Fitting a nanobody to a mycobacterial acyl-CoA dehydrogenase domain

The target, an acyl-CoA dehydrogenase N-terminal domain protein from Mycobacteriaceae: MDRFELRRLDYSLTEDHTALQNAYRQFFKAHCPIETVRAAEPSGFDKNLWERLCAMGATTMAVPESWGGDGATLVDLTLVAEEIGRSLAPVPWIDHVCAARLLARLGAVEADVVSGKQLAALDVQVESGTGARLIPSGSIADQIVVRDRESVVQLTFATRPAKVDNIGRLPMAWVDPAAADTRTVLADGRMGRGITDARLTSGGC

The starting nanobody: QVQLVETGGGLVQPGGSLRLSCTASGFISGSSVKTWYRQAPGKQRELVAVIVGEESIPNYTDSVRGRFTISRDNTKNMVYLQMNSLKPEDTAVYYCNVRFSDSWGQGTQVTVSS

A model of the two together, with the target as the first chain:
Amino acid sequence: MDRFELRRLDYSLTEDHTALQNAYRQFFKAHCPIETVRAAEPSGFDKNLWERLCAMGATTMAVPESWGGDGATLVDLTLVAEEIGRSLAPVPWIDHVCAARLLARLGAVEADVVSGKQLAALDVQVESGTGARLIPSGSIADQIVVRDRESVVQLTFATRPAKVDNIGRLPMAWVDPAAADTRTVLADGRMGRGITDARLTSGGC
Amino acid sequence: QVQLVETGGGLVQPGGSLRLSCTASGFISGSSVKTWYRQAPGKQRELVAVIVGEESIPNYTDSVRGRFTISRDNTKNMVYLQMNSLKPEDTAVYYCNVRFSDSWGQGTQVTVSS
């Protein structure tokens, strides 16, 4: 690699990060003023803002190219997360992209999840057990990925679980895997445990 | 693997205009970050313009702001760079890229000379 290519890579990473950050900063300045945040407090979710955010490519960027995404790095995702936090945006972007990335790794991500047309949520912590668990975004998700004993499963509900009151005003809900209308095993045994542990330790979400 | 082909370069007098085109083949997300870069002889490749999504305001390096316009046509998998009021310092090989891709095209030469 010649000297110019090395210096080009350094510049490109710096300038590319700044361009991405500025684009999302401008987006939230335009579409997420404090009035929007306040209006969303009862549900914890602004669907119109979410749709606009997805049109920016915010969910698609988080998914590998082989699954229809852009394959953004963790640094890129962190820059977007920072701008979401700066604006207090009432959108489940972090939970959704974590779920979408896990689904992609398991070979089970759908186009509507990549685009954000369908919301995904997850709880794959080892300590969750087999009973009901409290899931951020659980009252608005279209599909929920959980650890169920030794397996990682995808759940859907004909009637979404009810939002529970919480200080963060998040669309949280108690989710009981036994109450799901559909249940699909994505990984079991050693593979399921290994995949979820690697996600937690590698810092993907 | 994404393949990129840049076209539309050429020789132009100062003050002139050119429109560069970038055709992409392989997978391209309509929401991908699209960029133009340029590299003058003996210089490192520098960012020229970025467009993130359909609702974002494009970003430009200071030396081209107000003179260059990046745009996209997602139905044709095309990215464009309209270059107006060209100056000798704009002379370079211009490359398009889809952010996060490892692939680069040959580029297209733009020469601004009297």

The site is largely helical, with acidic residues (Glu15, Asp16, Asp76), nonpolar ones (Ala19, Leu20, Ala23, Ala55, Met56, Met61) and a loop carrying Gly68 and Asp70. Numbering is sequential along each chain, not by an antibody scheme. Every structure, gain, loss and tie here is computed, not measured. Each round makes substitutions in the parent sequence, the best nanobody so far, and is compared with it.

Problem: In CDR2, Ser56 rests against the target's Met56. What does p.Ser56Leu do?

Solution: Predicted affinity falls, and no reliable complex emerges. Leucine suits methionine chemically but may lack room here.

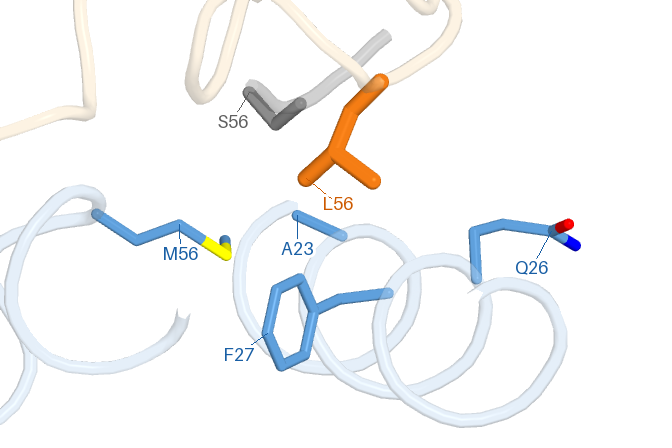
p.Ser56Leu near target Phe27 and Met56, with the old side chain gray, the new one orange and target residues blue. These views use one predicted model apiece and draw its polar contacts as dashes; the text counts only contacts that most of the models share.

Problem: In CDR1, Ser31 grazes the target's Met56, Gly57 and Asp70. How does p.Ser31Pro fare?

Solution: Predicted binding is about the same, so the parent stays. Proline only brushes Asp70, and the nanobody's Arg99 loses its salt bridge to target Asp16 at little apparent cost.

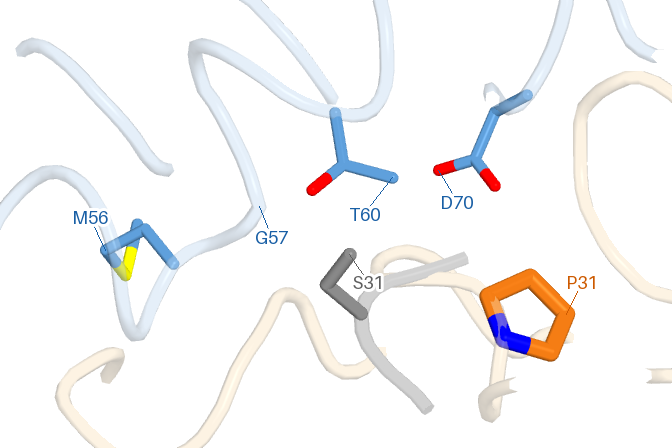
p.Ser31Pro near target Gly57 and Asp70.

Problem: What about p.Ser56Trp, placing an aromatic ring where serine meets target Met56?

Solution: The variant is predicted to bind more weakly and cannot be placed with confidence. Together with leucine, this suggests bulk fits poorly here.

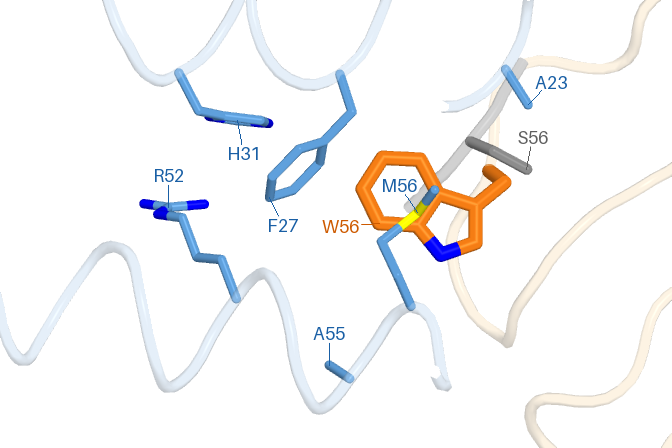
p.Ser56Trp near target Phe27, Arg52 and Met56.

Problem: Phe100 in CDR3 lies against the target's Met61, Asp70, Ala72 and Asp76. What follows from p.Phe100Lys?

Solution: The substitution is computed to be unfavorable, leaving the binding geometry uncertain. Lysine could pair with the aspartates, but the ring's broad nonpolar surface probably matters more.

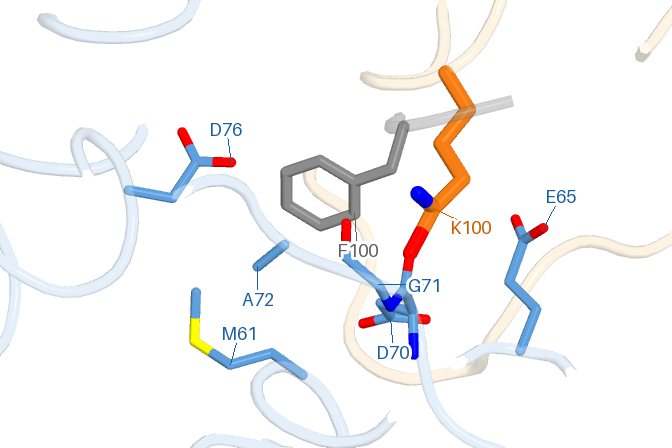
p.Phe100Lys near target Met61, Asp70, Ala72 and Asp76.

Problem: Ser32 in CDR1 hydrogen-bonds to target Asp70. How does p.Ser32Ile compare?

Solution: It is a poorer predicted binder, with no dependable placement. Isoleucine removes the hydroxyl and adds bulk beside a carboxylate, and either could hurt.

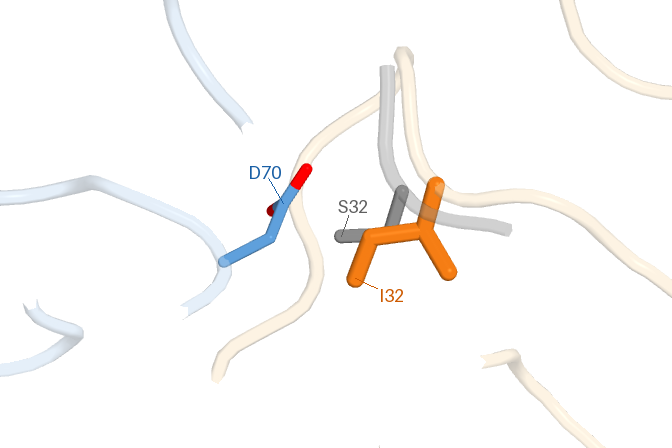
p.Ser32Ile beside target Asp70.

Problem: Arg99 in CDR3 forms salt bridges with target Asp16 and Asp76. What happens with p.Arg99Met?

Solution: Predicted affinity rises, and this becomes the parent sequence. Methionine makes no consistent target contact, but the nanobody's Val52 now reaches target Met56, and Phe100 reaches target Leu20. Removing arginine may let these nonpolar surfaces settle together.

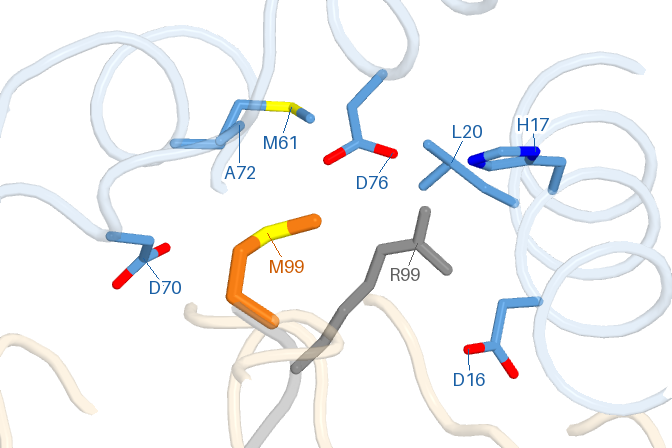
p.Arg99Met near target Asp16, Leu20 and Asp76.

Problem: Val50 in CDR2 sits against target Ala19. What is the effect of p.Val50Phe?

Solution: The nanobody is far less likely to bind, by the model, and finds no convincing pose. The helix face probably leaves too little space for a ring.

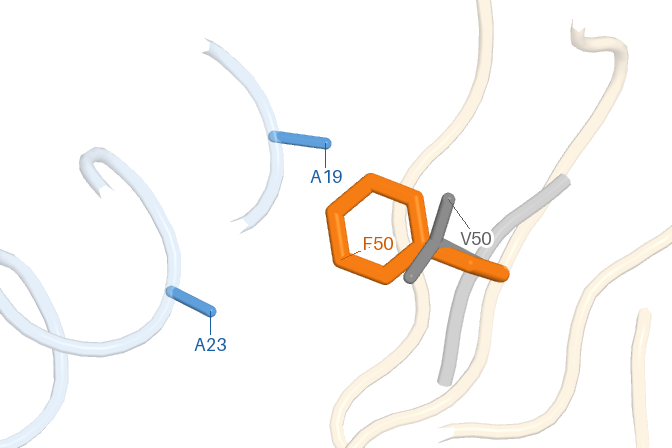
p.Val50Phe near target Ala19 and Ala23.

Problem: Ile28 in CDR1 touches target Gly68. What does p.Ile28Thr change?

Solution: The effect is computed to be neutral, and isoleucine stays. Threonine just skims target Glu65 and Asp70, suggesting this position contributes little.

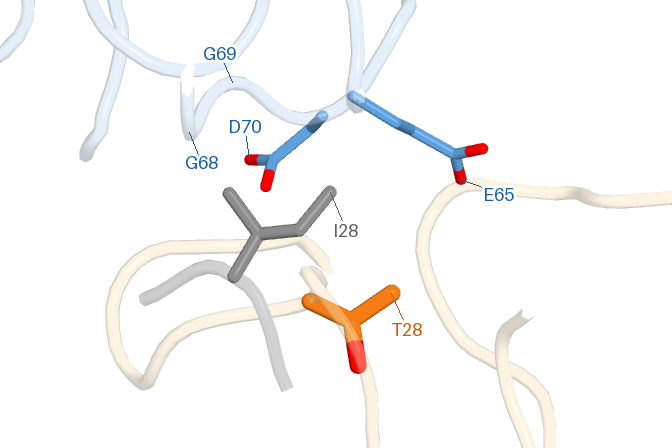
p.Ile28Thr near target Glu65, Gly68 and Asp70.

Problem: Glu54 in CDR2 makes only glancing contact with target Ala55. How does p.Glu54Leu fare?

Solution: It is predicted to bind more tightly and is carried forward. Leu54 nestles against Ala55, and their backbones form a hydrogen bond. The gain may reflect how the loop sits, since such a bond needs no particular side chain.

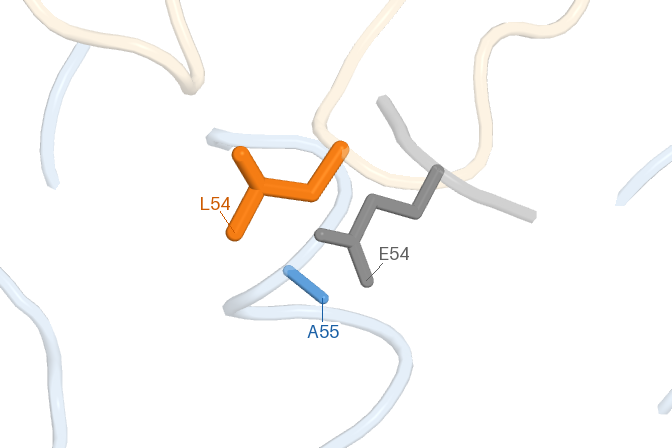
p.Glu54Leu beside target Ala55.

Problem: In CDR2, Val50 meets target Ala19 and Glu55 forms a salt bridge with target Arg52. What comes of p.Val50Phe/p.Glu55Asp?

Solution: Predicted affinity falls sharply, with no trustworthy complex. Phe50 was already very unfavorable alone, so the shorter acid cannot be judged separately.

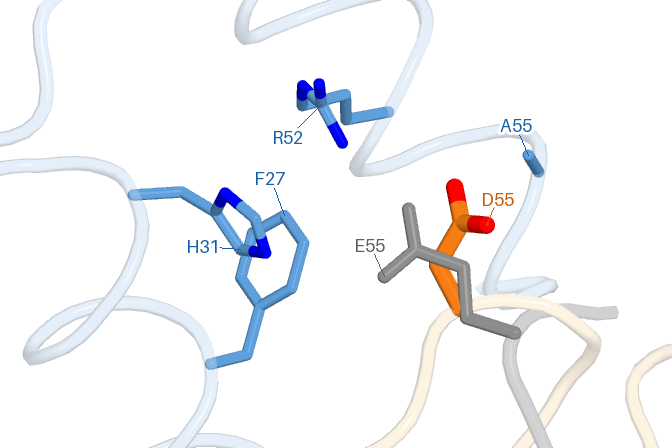
p.Glu55Asp near target His31 and Arg52.

Problem: Ser31 now lightly touches the target's Ala55, Met56, Gly57 and Thr60, while Pro58 in CDR2 has no steady partner. What does p.Ser31Thr/p.Pro58Ala do?

Solution: The pair gives a better predicted binder, and both are kept. Thr31 presses against Ala55 and Gly57, and Ala58 grazes target Gln26. The nanobody's Ile57 also gains contact with Gln26, and Met99 with target Leu20. Threonine's methyl may fill a gap, or losing proline may relax the loop, but neither is isolated.

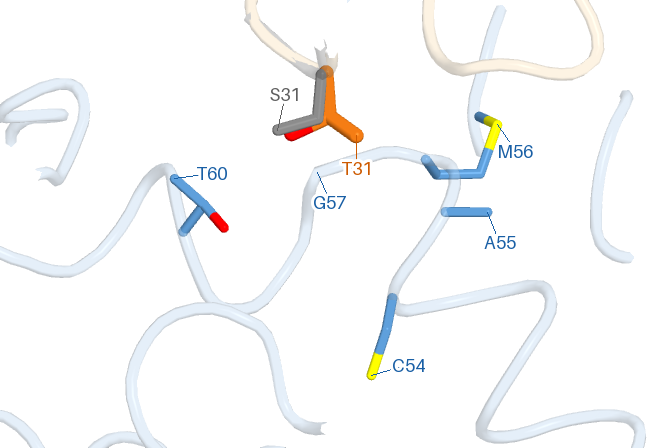
p.Ser31Thr near target Ala55, Gly57 and Thr60.

Problem: In this parent, Ser32 only brushes target Asp70. What about p.Ser32Tyr?

Solution: It is predicted to bind much more weakly. Tyrosine spreads over the target's Ala55, Met56, Gly57 and Thr60, while the nanobody's Thr31 loses Ala55 and Gly57. The ring seems to displace its neighbor, and, as with isoleucine, size is a plausible culprit.

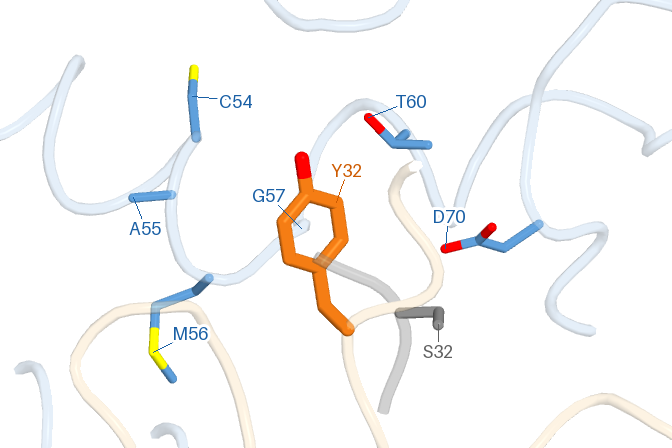
p.Ser32Tyr near target Ala55, Met56, Gly57 and Thr60.

Problem: Val52 in CDR2 contacts target Ala23 and Met56. How does p.Val52Trp compare?

Solution: The change is computed to be unfavorable. Tryptophan additionally reaches target Ala19 and Leu20, and the nanobody's Thr31 and Val98 gain contacts with target Thr60 and Asp70, respectively. However, Thr31 leaves target Gly57, Val50 leaves Ala19, and Glu55 loses a hydrogen bond to target His31. The ring probably shifts the whole fit.

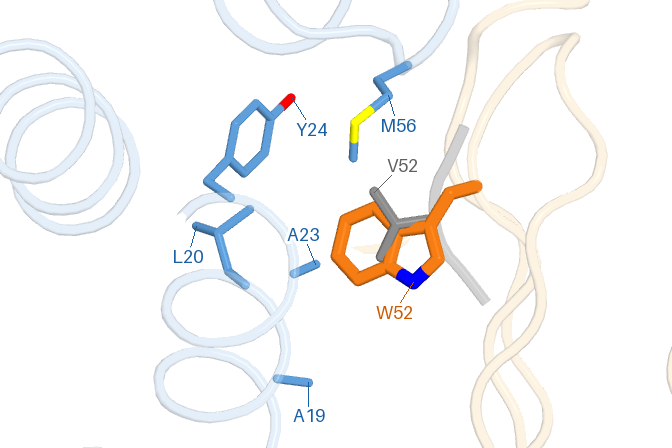
p.Val52Trp near target Ala19, Leu20, Ala23 and Met56.

Problem: Leu54 touches target Ala55 and bonds to its backbone. What does the reversal p.Leu54Glu do?

Solution: Predicted affinity is essentially unchanged, and leucine stays. Glutamate keeps both interactions, so in this parent the loop apparently holds its place without leucine.

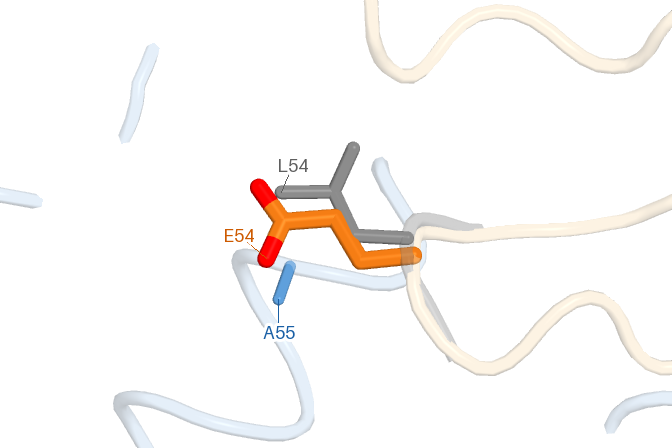
p.Leu54Glu beside target Ala55.

Problem: What happens when p.Val52Ile adds one carbon to the valine touching target Ala23 and Met56?

Solution: Predicted affinity falls. Isoleucine keeps both partners, and the nanobody's Ser29 gains a hydrogen bond to target Asp70. Yet Tyr37 loosens against target Asp16, Ile57 leaves Ala23, and Glu55 again loses its bond to target His31. Even slight extra bulk seems to disturb the neighbors.

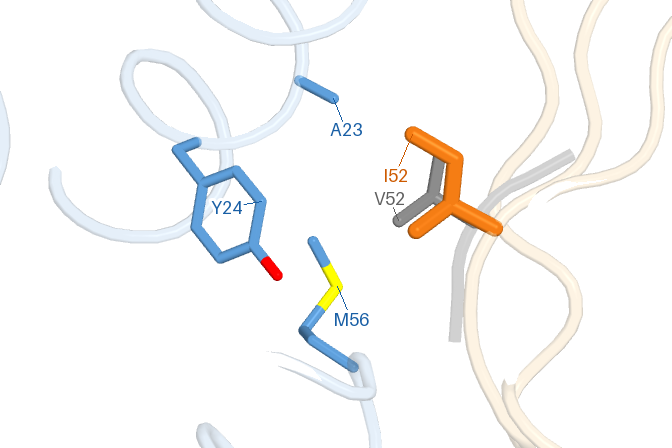
p.Val52Ile near target Ala23 and Met56.

Problem: Ser29 in CDR1 skims target Thr60 and Asp70, while Val52 meets Ala23 and Met56. What results from p.Ser29Asn/p.Val52Tyr?

Solution: This is a far poorer predicted binder. Asn29 touches Thr60 and hydrogen-bonds to Asp70 and the backbone of target Gly68, while Tyr52 keeps valine's partners. The nanobody's Val50, Glu55 and Ile57 lose their links to target Ala19, His31 and Ala23, respectively. That echoes the other enlargements at position 52, although asparagine's share is unknown.

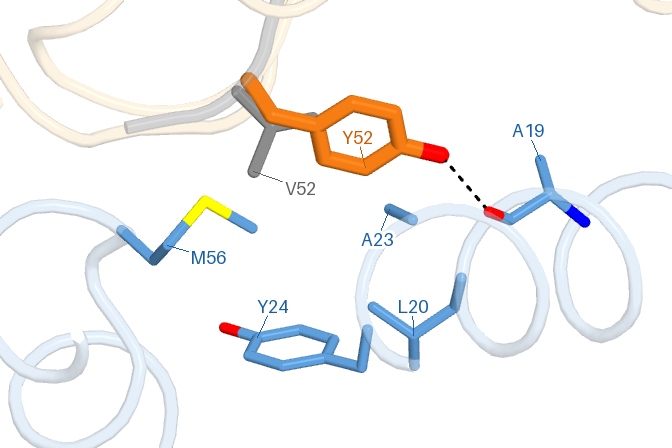
p.Val52Tyr near target Ala19, Ala23 and Met56.

The best design, p.Ser31Thr/p.Glu54Leu/p.Pro58Ala/p.Arg99Met, has a confidently modelled interface and is a far better predicted binder than the start: QVQLVETGGGLVQPGGSLRLSCTASGFISGTSVKTWYRQAPGKQRELVAVIVGLESIANYTDSVRGRFTISRDNTKNMVYLQMNSLKPEDTAVYYCNVMFSDSWGQGTQVTVSS

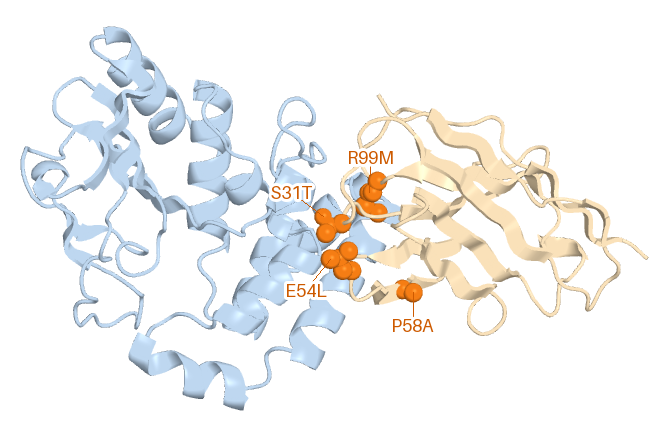
The final complex, with the target pale blue, the nanobody pale orange and side chains that differ from the start as orange spheres.

The predictions favor a close, largely nonpolar fit to this target. In CDR2, that means compact valines at 50 and 52 against the target's Ala19, Ala23 and Met56, with Ile57 alongside and Glu55 reaching target His31 and Arg52. Position 54 meets the backbone of target Ala55 and accepts leucine or glutamate in the final setting. Thr31, facing target Ala55 and Gly57, is favored together with Ala58.

In CDR3, the model prefers phenylalanine at 100, over target Met61 and Ala72, and methionine at 99, by target Leu20, to positive charges at either position, despite the nearby aspartates. Framework Tyr37 and Leu47 hydrogen-bond to target Asp16 and Glu15, and CDR1's Phe27 touches target Gly68, though none of the three is varied. Above all, the predictions argue against enlarging nanobody positions 32, 50, 52 and 56, even when a bigger side chain touches more of the target.